# Design review: a nanobody against a Penicillium AB hydrolase-1 domain-containing protein

Target sequence: MTQPPSLYPNEVLTTIAEYPTLYNFQPSTTNSTKPLIICIPGSIHLARIFYGHTPQNFLTHHLNGRGFNVLSISYPIESTPPTMPPTAPHFRIKDWGLQAATTAKMVIEQHALPASVILVGWSMGGRVLVPFTTSARDLGLHVELFISFAGTPGISGIRPNRYTGKGGGDGTFE

Starting nanobody sequence: QVQLVESGGGLVQAEGSLRLSCLVSGDYSGAVMLGWYRQAPGKQREFVARIYVGDIIDYADSVRGRFTISKDNSKKTLYLQMGSLQPEDTAVYYCRLLTRDDYWGQGTQVTVSS

Here is the predicted structure of the unmutated complex.
């Protein structure tokens, strides 16, 4: 039985830089000249951890309220229910950086946004900083700031209990 | 160096059809978007149709359902199939390629007579 993937509001599933890409663009409620905030999840999550099904307790909702447009970008990772194919064996951090920067450029052009970005990385997603910045520079984007939510509480890779939100896919946490 | 050459413009009667072509020469690796824009006399250039990386297609509301954008990567050619043409579609049509740099063609005139 093949069933189309169940997408959240404002999600797009496509192929960018030759890899499956799920992204969510949430415009601010006001016209904004602020940099686009780009959210990159950790190695075991879709980017749904930033925006979820409901707005409370999710970073995107709060950033939108402060006038930021927010773009959250997933790379291929297996999820339940299935949304994206599994990570290909040859997918590397540099590929993730290129995919994310290309997605950002596309969204900036589509929505006539300033070419300035703030990169936000969750946990291991912060490893994308150098390859993202390299690809972004090649695409004429300016990375103004990088914010890392890299706090690993005494046990590597465990972060979800720092904020409790309802999310979909494999990014669900409390 | 990238160059864009449009062709296929001309004079057509209302309700007619035209197909525009844009040949892309040079290296366009890293392309984010290919698109068509138009400028009528005395007006600002406006968006018509575009294909983003990932094959995401977008149309201006004024042409949705009448125009179809497509590309042939083997021929490095972008197309705009224009149907149900109206005098209001009269304009110079420009091909655009967005990479790190923003490339525009010289344009091709489309004139729709009533």
């Amino acid at each position: 039985m093949t069933q189309p993937p169940s997408l959240y509001p404002n999600e797009v599933l496509t192929t960018i830089a030759e890899y499956p890409t799920l992204y969510n663009f949430q415009p601010s409620t006001t016209n904004s000249t602020k940099p686009l905030i780009i959210c990159i999840p950790g190695s075991i999550h879709l980017a749904r951890i930033f925006y979820g099904h409901t707005p409370q307790n999710f970073l995107t909702h709060h950033l939108n309220g402060r006038g930021f447009n927010v773009l959250s970008i997933s790379y291929p990772i297996e999820s339940t229910p299935p949304t994206m194919p599994p990570t290909a064996p040859h997918f590397r951090i540099k590929d993730w950086g290129l995919q994310a920067a290309t997605t950002a450029k596309m969204v900036i052009e589509q929505h006539a946004l300033p070419a300035s970005v703030i990169l936000v990385g969750w946990s291991m997603g912060g490893r994308v900083l150098v390859p993202f910045t390299t690809s972004a520079r090649d695409l004429g984007l300016h990375v103004e700031l990088f914010i890392s939510f890299a706090g690993t509480p005494g046990i590597s890779g465990i972060r979800p209990n720092r904020y409790t939100g309802k999310g979909g896919g494999d990014g669900t946490f409390e | 160096q990238v160059q864009l050459v449009e062709s296929g413009g001309g004079l057509v009667q209302a309700e007619g059809s035209l197909r525009l072509s844009c040949l892309v020469s040079g290296d366009y690796s890293g392309a984010v978007m290919l698109g068509w824009y138009r400028q009528a006399p005395g007006k600002q250039r406006e968006f018509v149709a575009r294909i983003y990386v990932g094959d995401i297609i977008d149309y201006a509301d004024s042409v949705r359902g009448r125009f179809t954008i497509s590309k042939d990567n083997s021929k490095k050619t972008l197309y705009l199939q224009m149907g149900s043409l109206q005098p209001e579609d009269t304009a110079v049509y420009y091909c655009r390629l967005l990479t790190r740099d923003d490339y525009w063609g010289q344009g091709t005139q489309v004139t729709v007579s009533s």

All structures and binding outcomes described here were computed, and none has been measured.

## The CDR2 and CDR3 contacts

The first variant, Y52R/L98V (numbered sequentially along each chain), brought a large predicted loss in binding against the starting design, the initial incumbent. Binder Tyr52 had rested against target Met106, Glu109 and Gln110, and binder Leu98 against target Lys105 and Glu109. The variant could not be placed reliably, and neither substitution could be blamed separately.

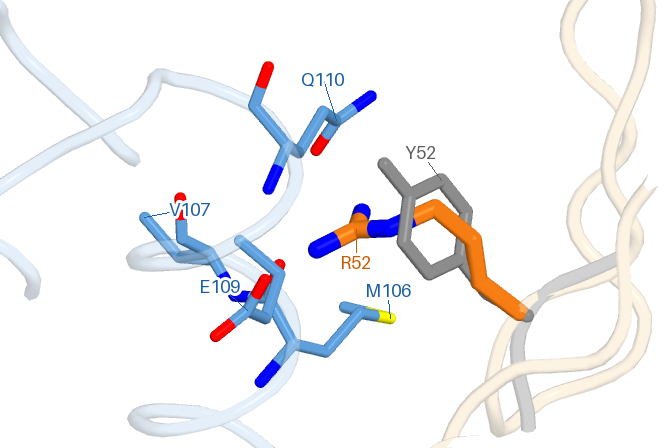
Y52R overlaid on the incumbent's pose, with the old side chain gray, the new one orange, and target Met106, Val107, Glu109 and Gln110 blue. Here and below, any dashes link polar atoms that lie close in one sampled model; the text follows the consensus of the predictions, so the two can differ.

With the incumbent as the baseline, R50K/R100S lowered predicted affinity. Binder Arg50 had only grazed target Glu109 and Gln110, while binder Arg100 had lain against target Asp138 and Leu139. No dependable pose emerged. Serine may have been too short to replace that packing, although the lysine could also have contributed.

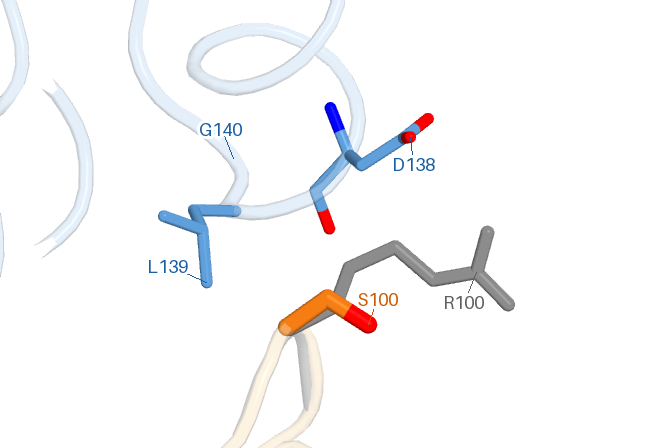
R100S overlaid on the incumbent's pose, beside target Asp138, Leu139 and Gly140.

In a word, the prediction for V53Y was worse. Binder Val53, in CDR2, had nestled against Thr102 and Met106 on a target helix. The tyrosine variant had no well-defined pose, suggesting that the site lacked room for an aromatic ring.

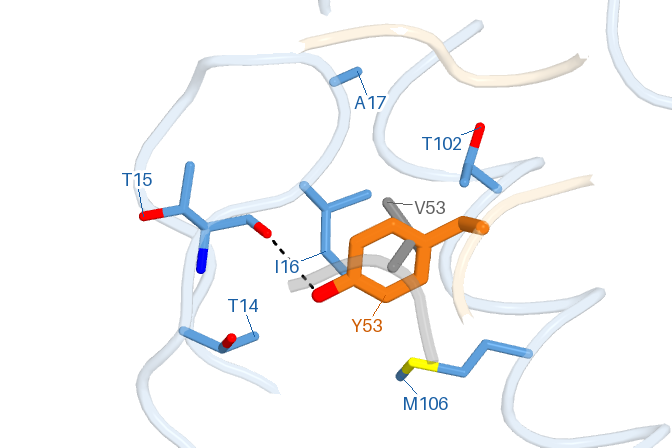
V53Y with target Thr14, Ile16, Ala17, Thr102 and Met106.

The takeaway for V53I was that modelled binding deteriorated. Isoleucine kept valine's hydrophobic, branched character and added just one carbon, yet the fit against target Thr102 and Met106 gave way to an uncertain placement. Together with the tyrosine result, this pointed to a tight size limit.

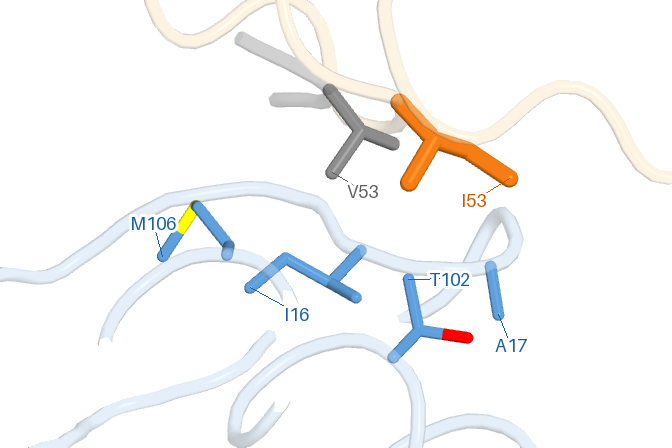
V53I with target Ile16, Ala17, Thr102 and Met106.

In the R50L/R96Q variant, the predicted interaction was greatly weakened. Binder Arg96, in CDR3, had formed a salt bridge with target Glu109, and binder Arg50 had sat nearby. No credible pose remained. Removing both positive charges beside that glutamate was a likely cause, though their shares could not be separated.

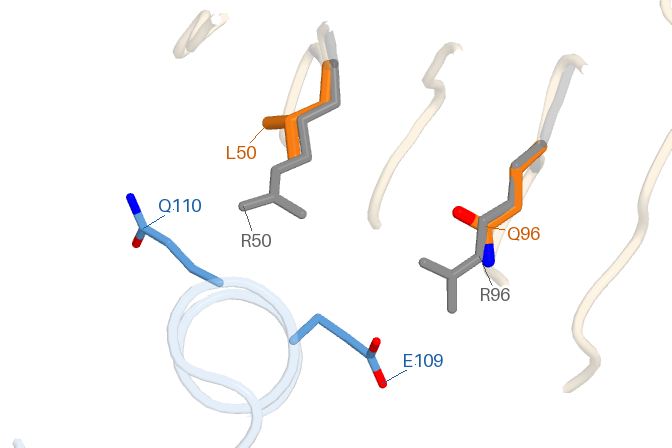
R50L/R96Q overlaid on the incumbent's pose, beside target Glu109 and Gln110.

The computed consequence of L98K/R100E for complex formation was a large loss. On the binder, a positive charge replaced the leucine next to target Lys105, and a negative charge replaced the arginine next to target Asp138. The complex was left unresolved, plausibly through repulsion at either site.

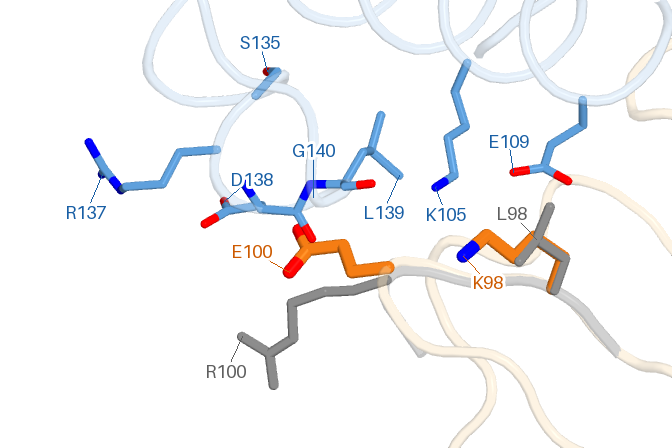
L98K/R100E overlaid on the incumbent's pose, near target Lys105, Glu109, Arg137, Asp138 and Leu139.

Relative to the incumbent, R100P reduced expected affinity. Binder Arg100 had reached target Asp138 and Leu139, whereas the proline variant found no convincing placement. This isolated position 100 as sensitive, perhaps because the long side chain was lost or because proline constrained the CDR3 backbone.

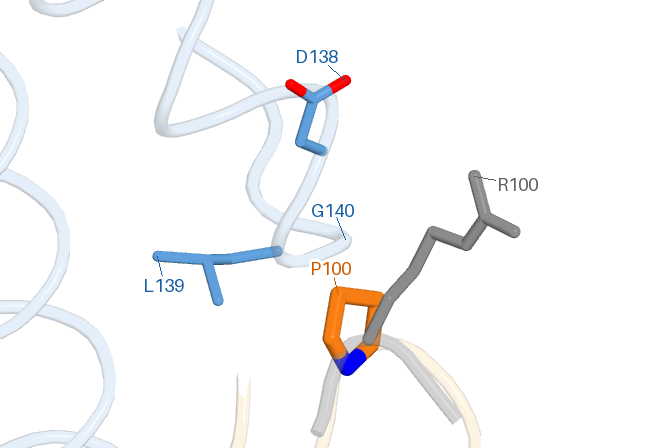
R100P overlaid on the incumbent's pose, beside target Asp138, Leu139 and Gly140.

The one-word forecast for I56F/R100P was worse. Binder Ile56 had touched target Met106, and binder Arg100 had met target Asp138 and Leu139, but the new pose was uncertain. Since R100P was already unfavorable alone, the result said little about phenylalanine at position 56.

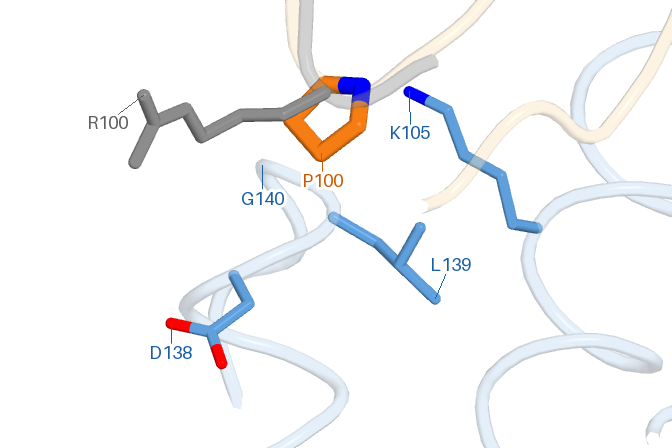
R100P from I56F/R100P, overlaid on the incumbent's pose near target Lys105, Asp138, Leu139 and Gly140.

## Around target Lys105, Glu109 and Gln110

For Y52F, the upshot was that predicted binding improved greatly, and this variant became the incumbent. Binder Phe52 lay against target Met106, Glu109 and Gln110 just as tyrosine had, and binder Arg50 gained a hydrogen bond to the backbone of target Gln110.

The ring therefore seemed sufficient for the packing. A hydroxyl is costly to bury without a good partner, so removing it may have eased that cost or let the neighboring arginine settle into place.

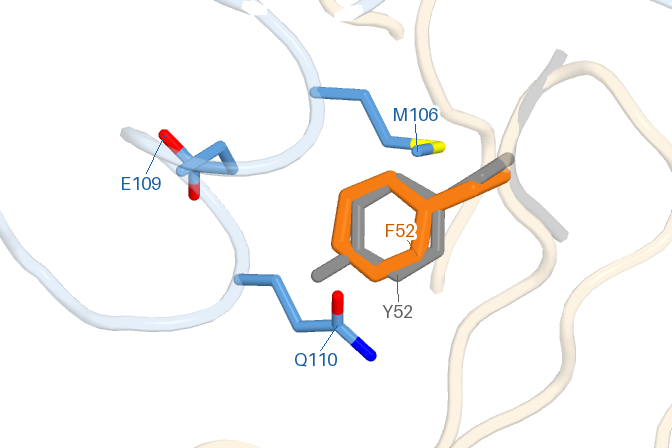
Y52F with target Met106, Glu109 and Gln110.

In the L98F variant, built on the new incumbent, the modelled interaction was much weaker. Binder Leu98 had fitted against target Lys105 and Glu109, whose side chains offer nonpolar stems beneath their charged tips. Phenylalanine yielded no trustworthy pose, possibly because its rigid ring was too bulky there.

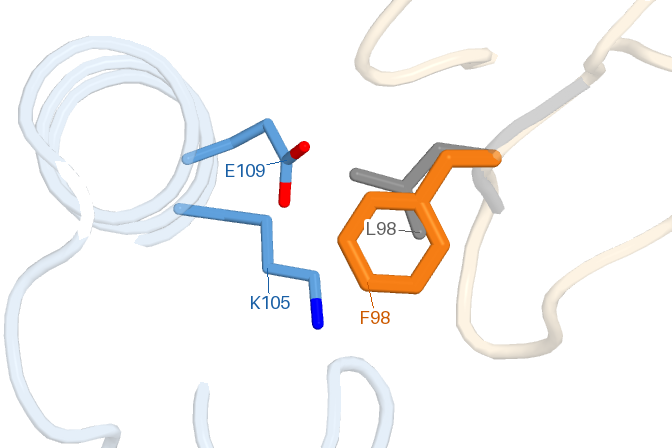
L98F overlaid on the incumbent's pose, beside target Lys105 and Glu109.

L98K produced a large predicted loss in complex formation. The nanobody adopted a different pose, in which its Lys98 left target Lys105 and Glu109 and touched the target's own Leu98. A longer, positively charged side chain may have been hard to accommodate beside target Lys105.

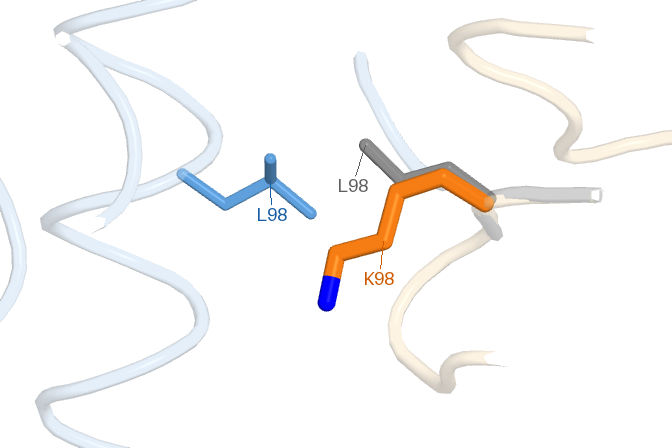
L98K beside target Leu98, with the incumbent overlaid on the variant's pose.

Compared with the incumbent, G54L/L98F sharply lowered computed affinity. The backbone of binder Gly54 had hydrogen-bonded to target Thr14, and binder Leu98 had contacted target Lys105 and Glu109. The variant could not be positioned with confidence. L98F alone had done similar harm, so the effect of G54L remained unknown.

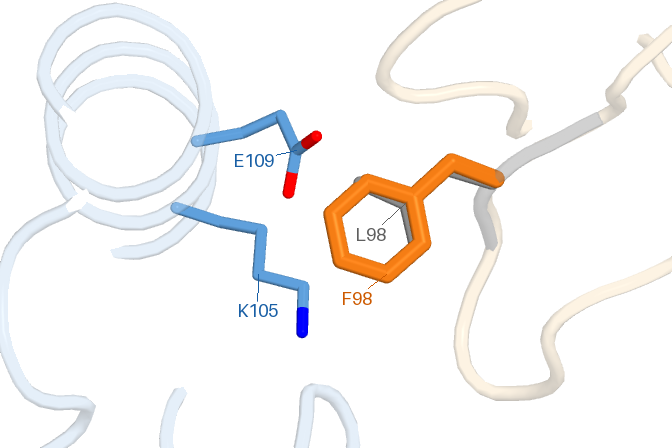
L98F from G54L/L98F, overlaid on the incumbent's pose beside target Lys105 and Glu109.

Summed up in a word, L98N was predicted to be neutral, and it was not carried forward. Binder Asn98 kept the contact with target Glu109 but not with Lys105. Binder Thr99 gained a backbone hydrogen bond to target Lys105, binder Arg100 traded target Asp138 for Gly140, and binder Val32 lost touch with target Met106.

These changes may have roughly cancelled. Asparagine is uncharged and close to leucine in shape, which suggested that fit mattered more here than hydrophobicity.

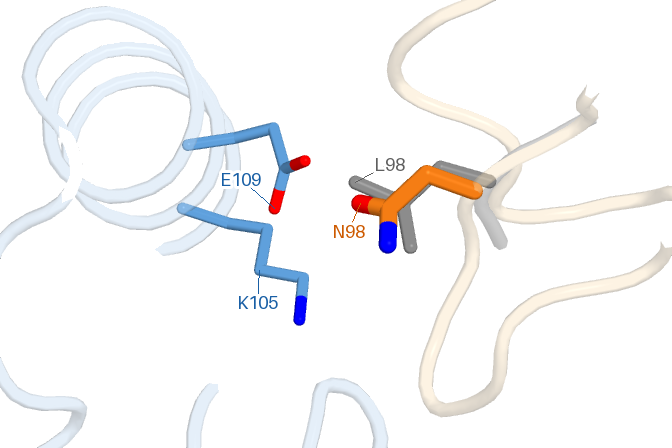
L98N with target Lys105 and Glu109.

The finding for R50S was that predicted binding deteriorated severely. Binder Arg50 had hydrogen-bonded to the backbone of target Gln110, whereas Ser50 made no consistent target contact and the nanobody sat differently. Serine was presumably too short to span the gap, and it also removed a positive charge near target Glu109.

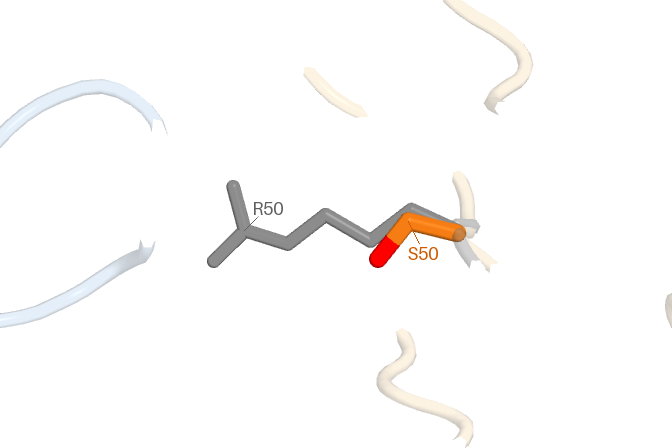
R50S with the incumbent overlaid on the variant's pose and no target residue near enough to draw.

## The target strand and the interface rim

In the G54Q variant, the computed interaction was greatly weakened. The backbone hydrogen bond from binder Gly54 to target Thr14 gave way to a bond between Gln54 and the backbone of target Leu13, and the pose shifted. Binder Val32 moved from target Lys105 to Thr102, binder Arg50 lost its bond to target Gln110, and binder Ile56 left target Tyr23. Glycine's lack of a side chain probably allowed a close approach to this strand.

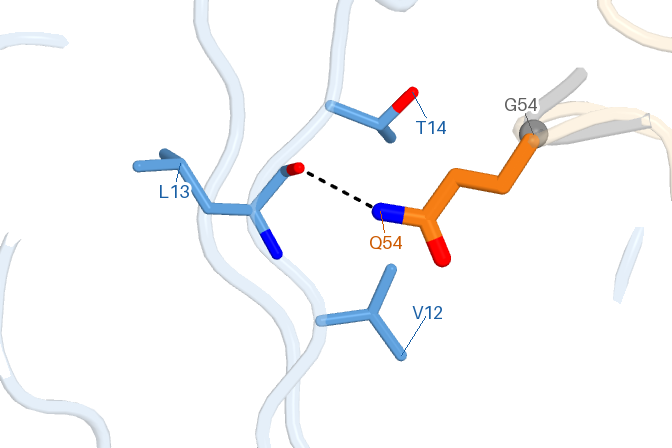
G54Q near target Val12, Leu13 and Thr14, with the incumbent overlaid on the variant's pose.

For F52Y/G54H, the predicted consequence was a large loss of binding. The pair restored the hydroxyl to the binder's ring beside target Met106, Glu109 and Gln110, and added bulk where glycine had bonded to target Thr14. No reliable pose resulted. Undoing Y52F might have explained the loss by itself, leaving the histidine's role unclear.

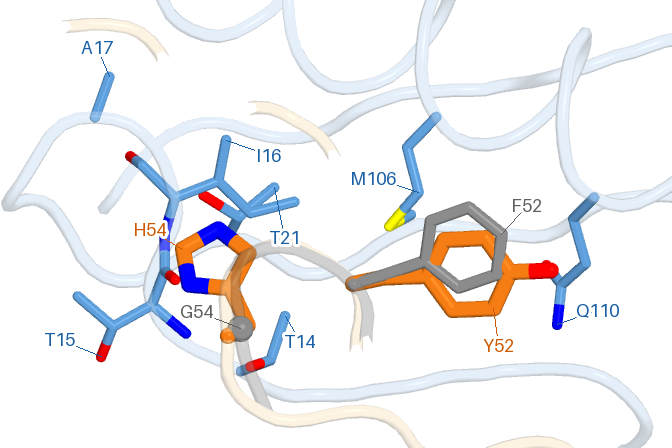
F52Y/G54H overlaid on the incumbent's pose, near target Thr14, Thr15, Ile16, Met106 and Gln110.

Against the incumbent baseline, L98F/T99R lowered expected affinity steeply. Binder Leu98 had leaned on target Lys105 and Glu109, while binder Thr99 had only brushed that lysine. The variant's placement was uncertain. Arginine might have repelled the lysine, but L98F was damaging enough alone to obscure any such effect.

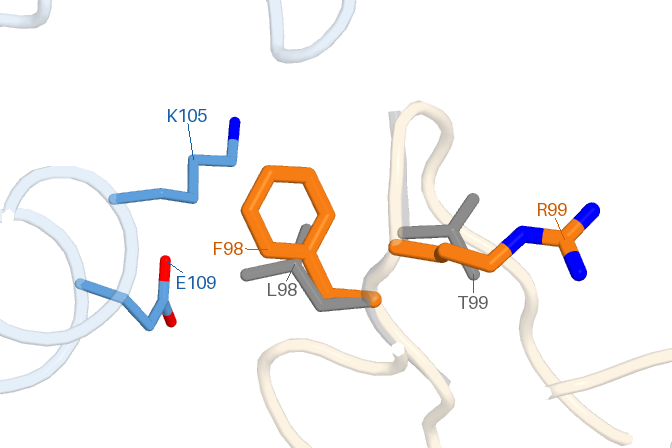
L98F/T99R overlaid on the incumbent's pose, beside target Lys105 and Glu109.

In a word, the prediction for Y28I/D58E was better, and it became the incumbent. Binder position 28, in CDR1, made no lasting target contact with either side chain. In CDR2, Glu58 kept aspartate's hydrogen bond to target Gln110 and also packed against that residue. Binder Arg50 gained a salt bridge with target Glu109, and binder Arg100 reached target Gly140.

Glutamate's extra methylene offered a plausible explanation, but neither substitution was tested alone, and an indirect contribution from Ile28 remained possible.

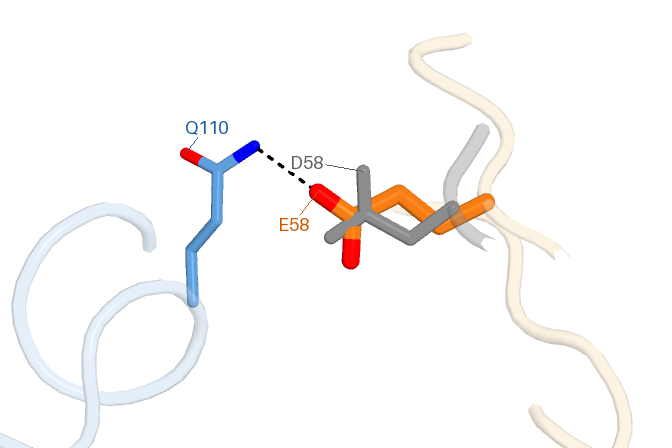
D58E with target Gln110.

## The whole interface

The best design carried Y28I/Y52F/D58E. It had a confidently modelled interface and was predicted to bind far better than the starting nanobody.

Final sequence: QVQLVESGGGLVQAEGSLRLSCLVSGDISGAVMLGWYRQAPGKQREFVARIFVGDIIEYADSVRGRFTISKDNSKKTLYLQMGSLQPEDTAVYYCRLLTRDDYWGQGTQVTVSS

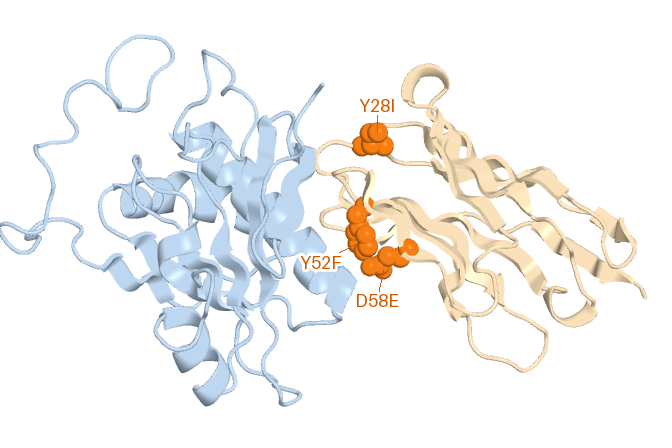
The final complex, with the target pale blue, the binder pale orange, and the Y28I/Y52F/D58E side chains as orange spheres.

The predictions favored a snug nonpolar patch around target Met106, formed by binder Val32, Phe52, Val53 and Ile56. Phenylalanine was strongly preferred to tyrosine at position 52, and valine to larger residues at 53. Glycine suited binder position 54, where its backbone bonded to target Thr14 and Thr15.

Beside that patch, the favored binder side chains were long and charged. Arg50 and Arg96 formed salt bridges with target Glu109, while Arg50 and Glu58 hydrogen-bonded to target Gln110. Binder Arg100 bonded to the backbone of target Arg137 and lay along Leu139 and Gly140, and the backbone of binder Thr99 engaged target Lys105. Binder position 98 did best with a medium-sized, uncharged residue, either leucine or asparagine.

The clearest binder changes to avoid, according to the predictions, were added bulk at 53 or 54, phenylalanine or lysine at 98, serine at 50 and proline at 100.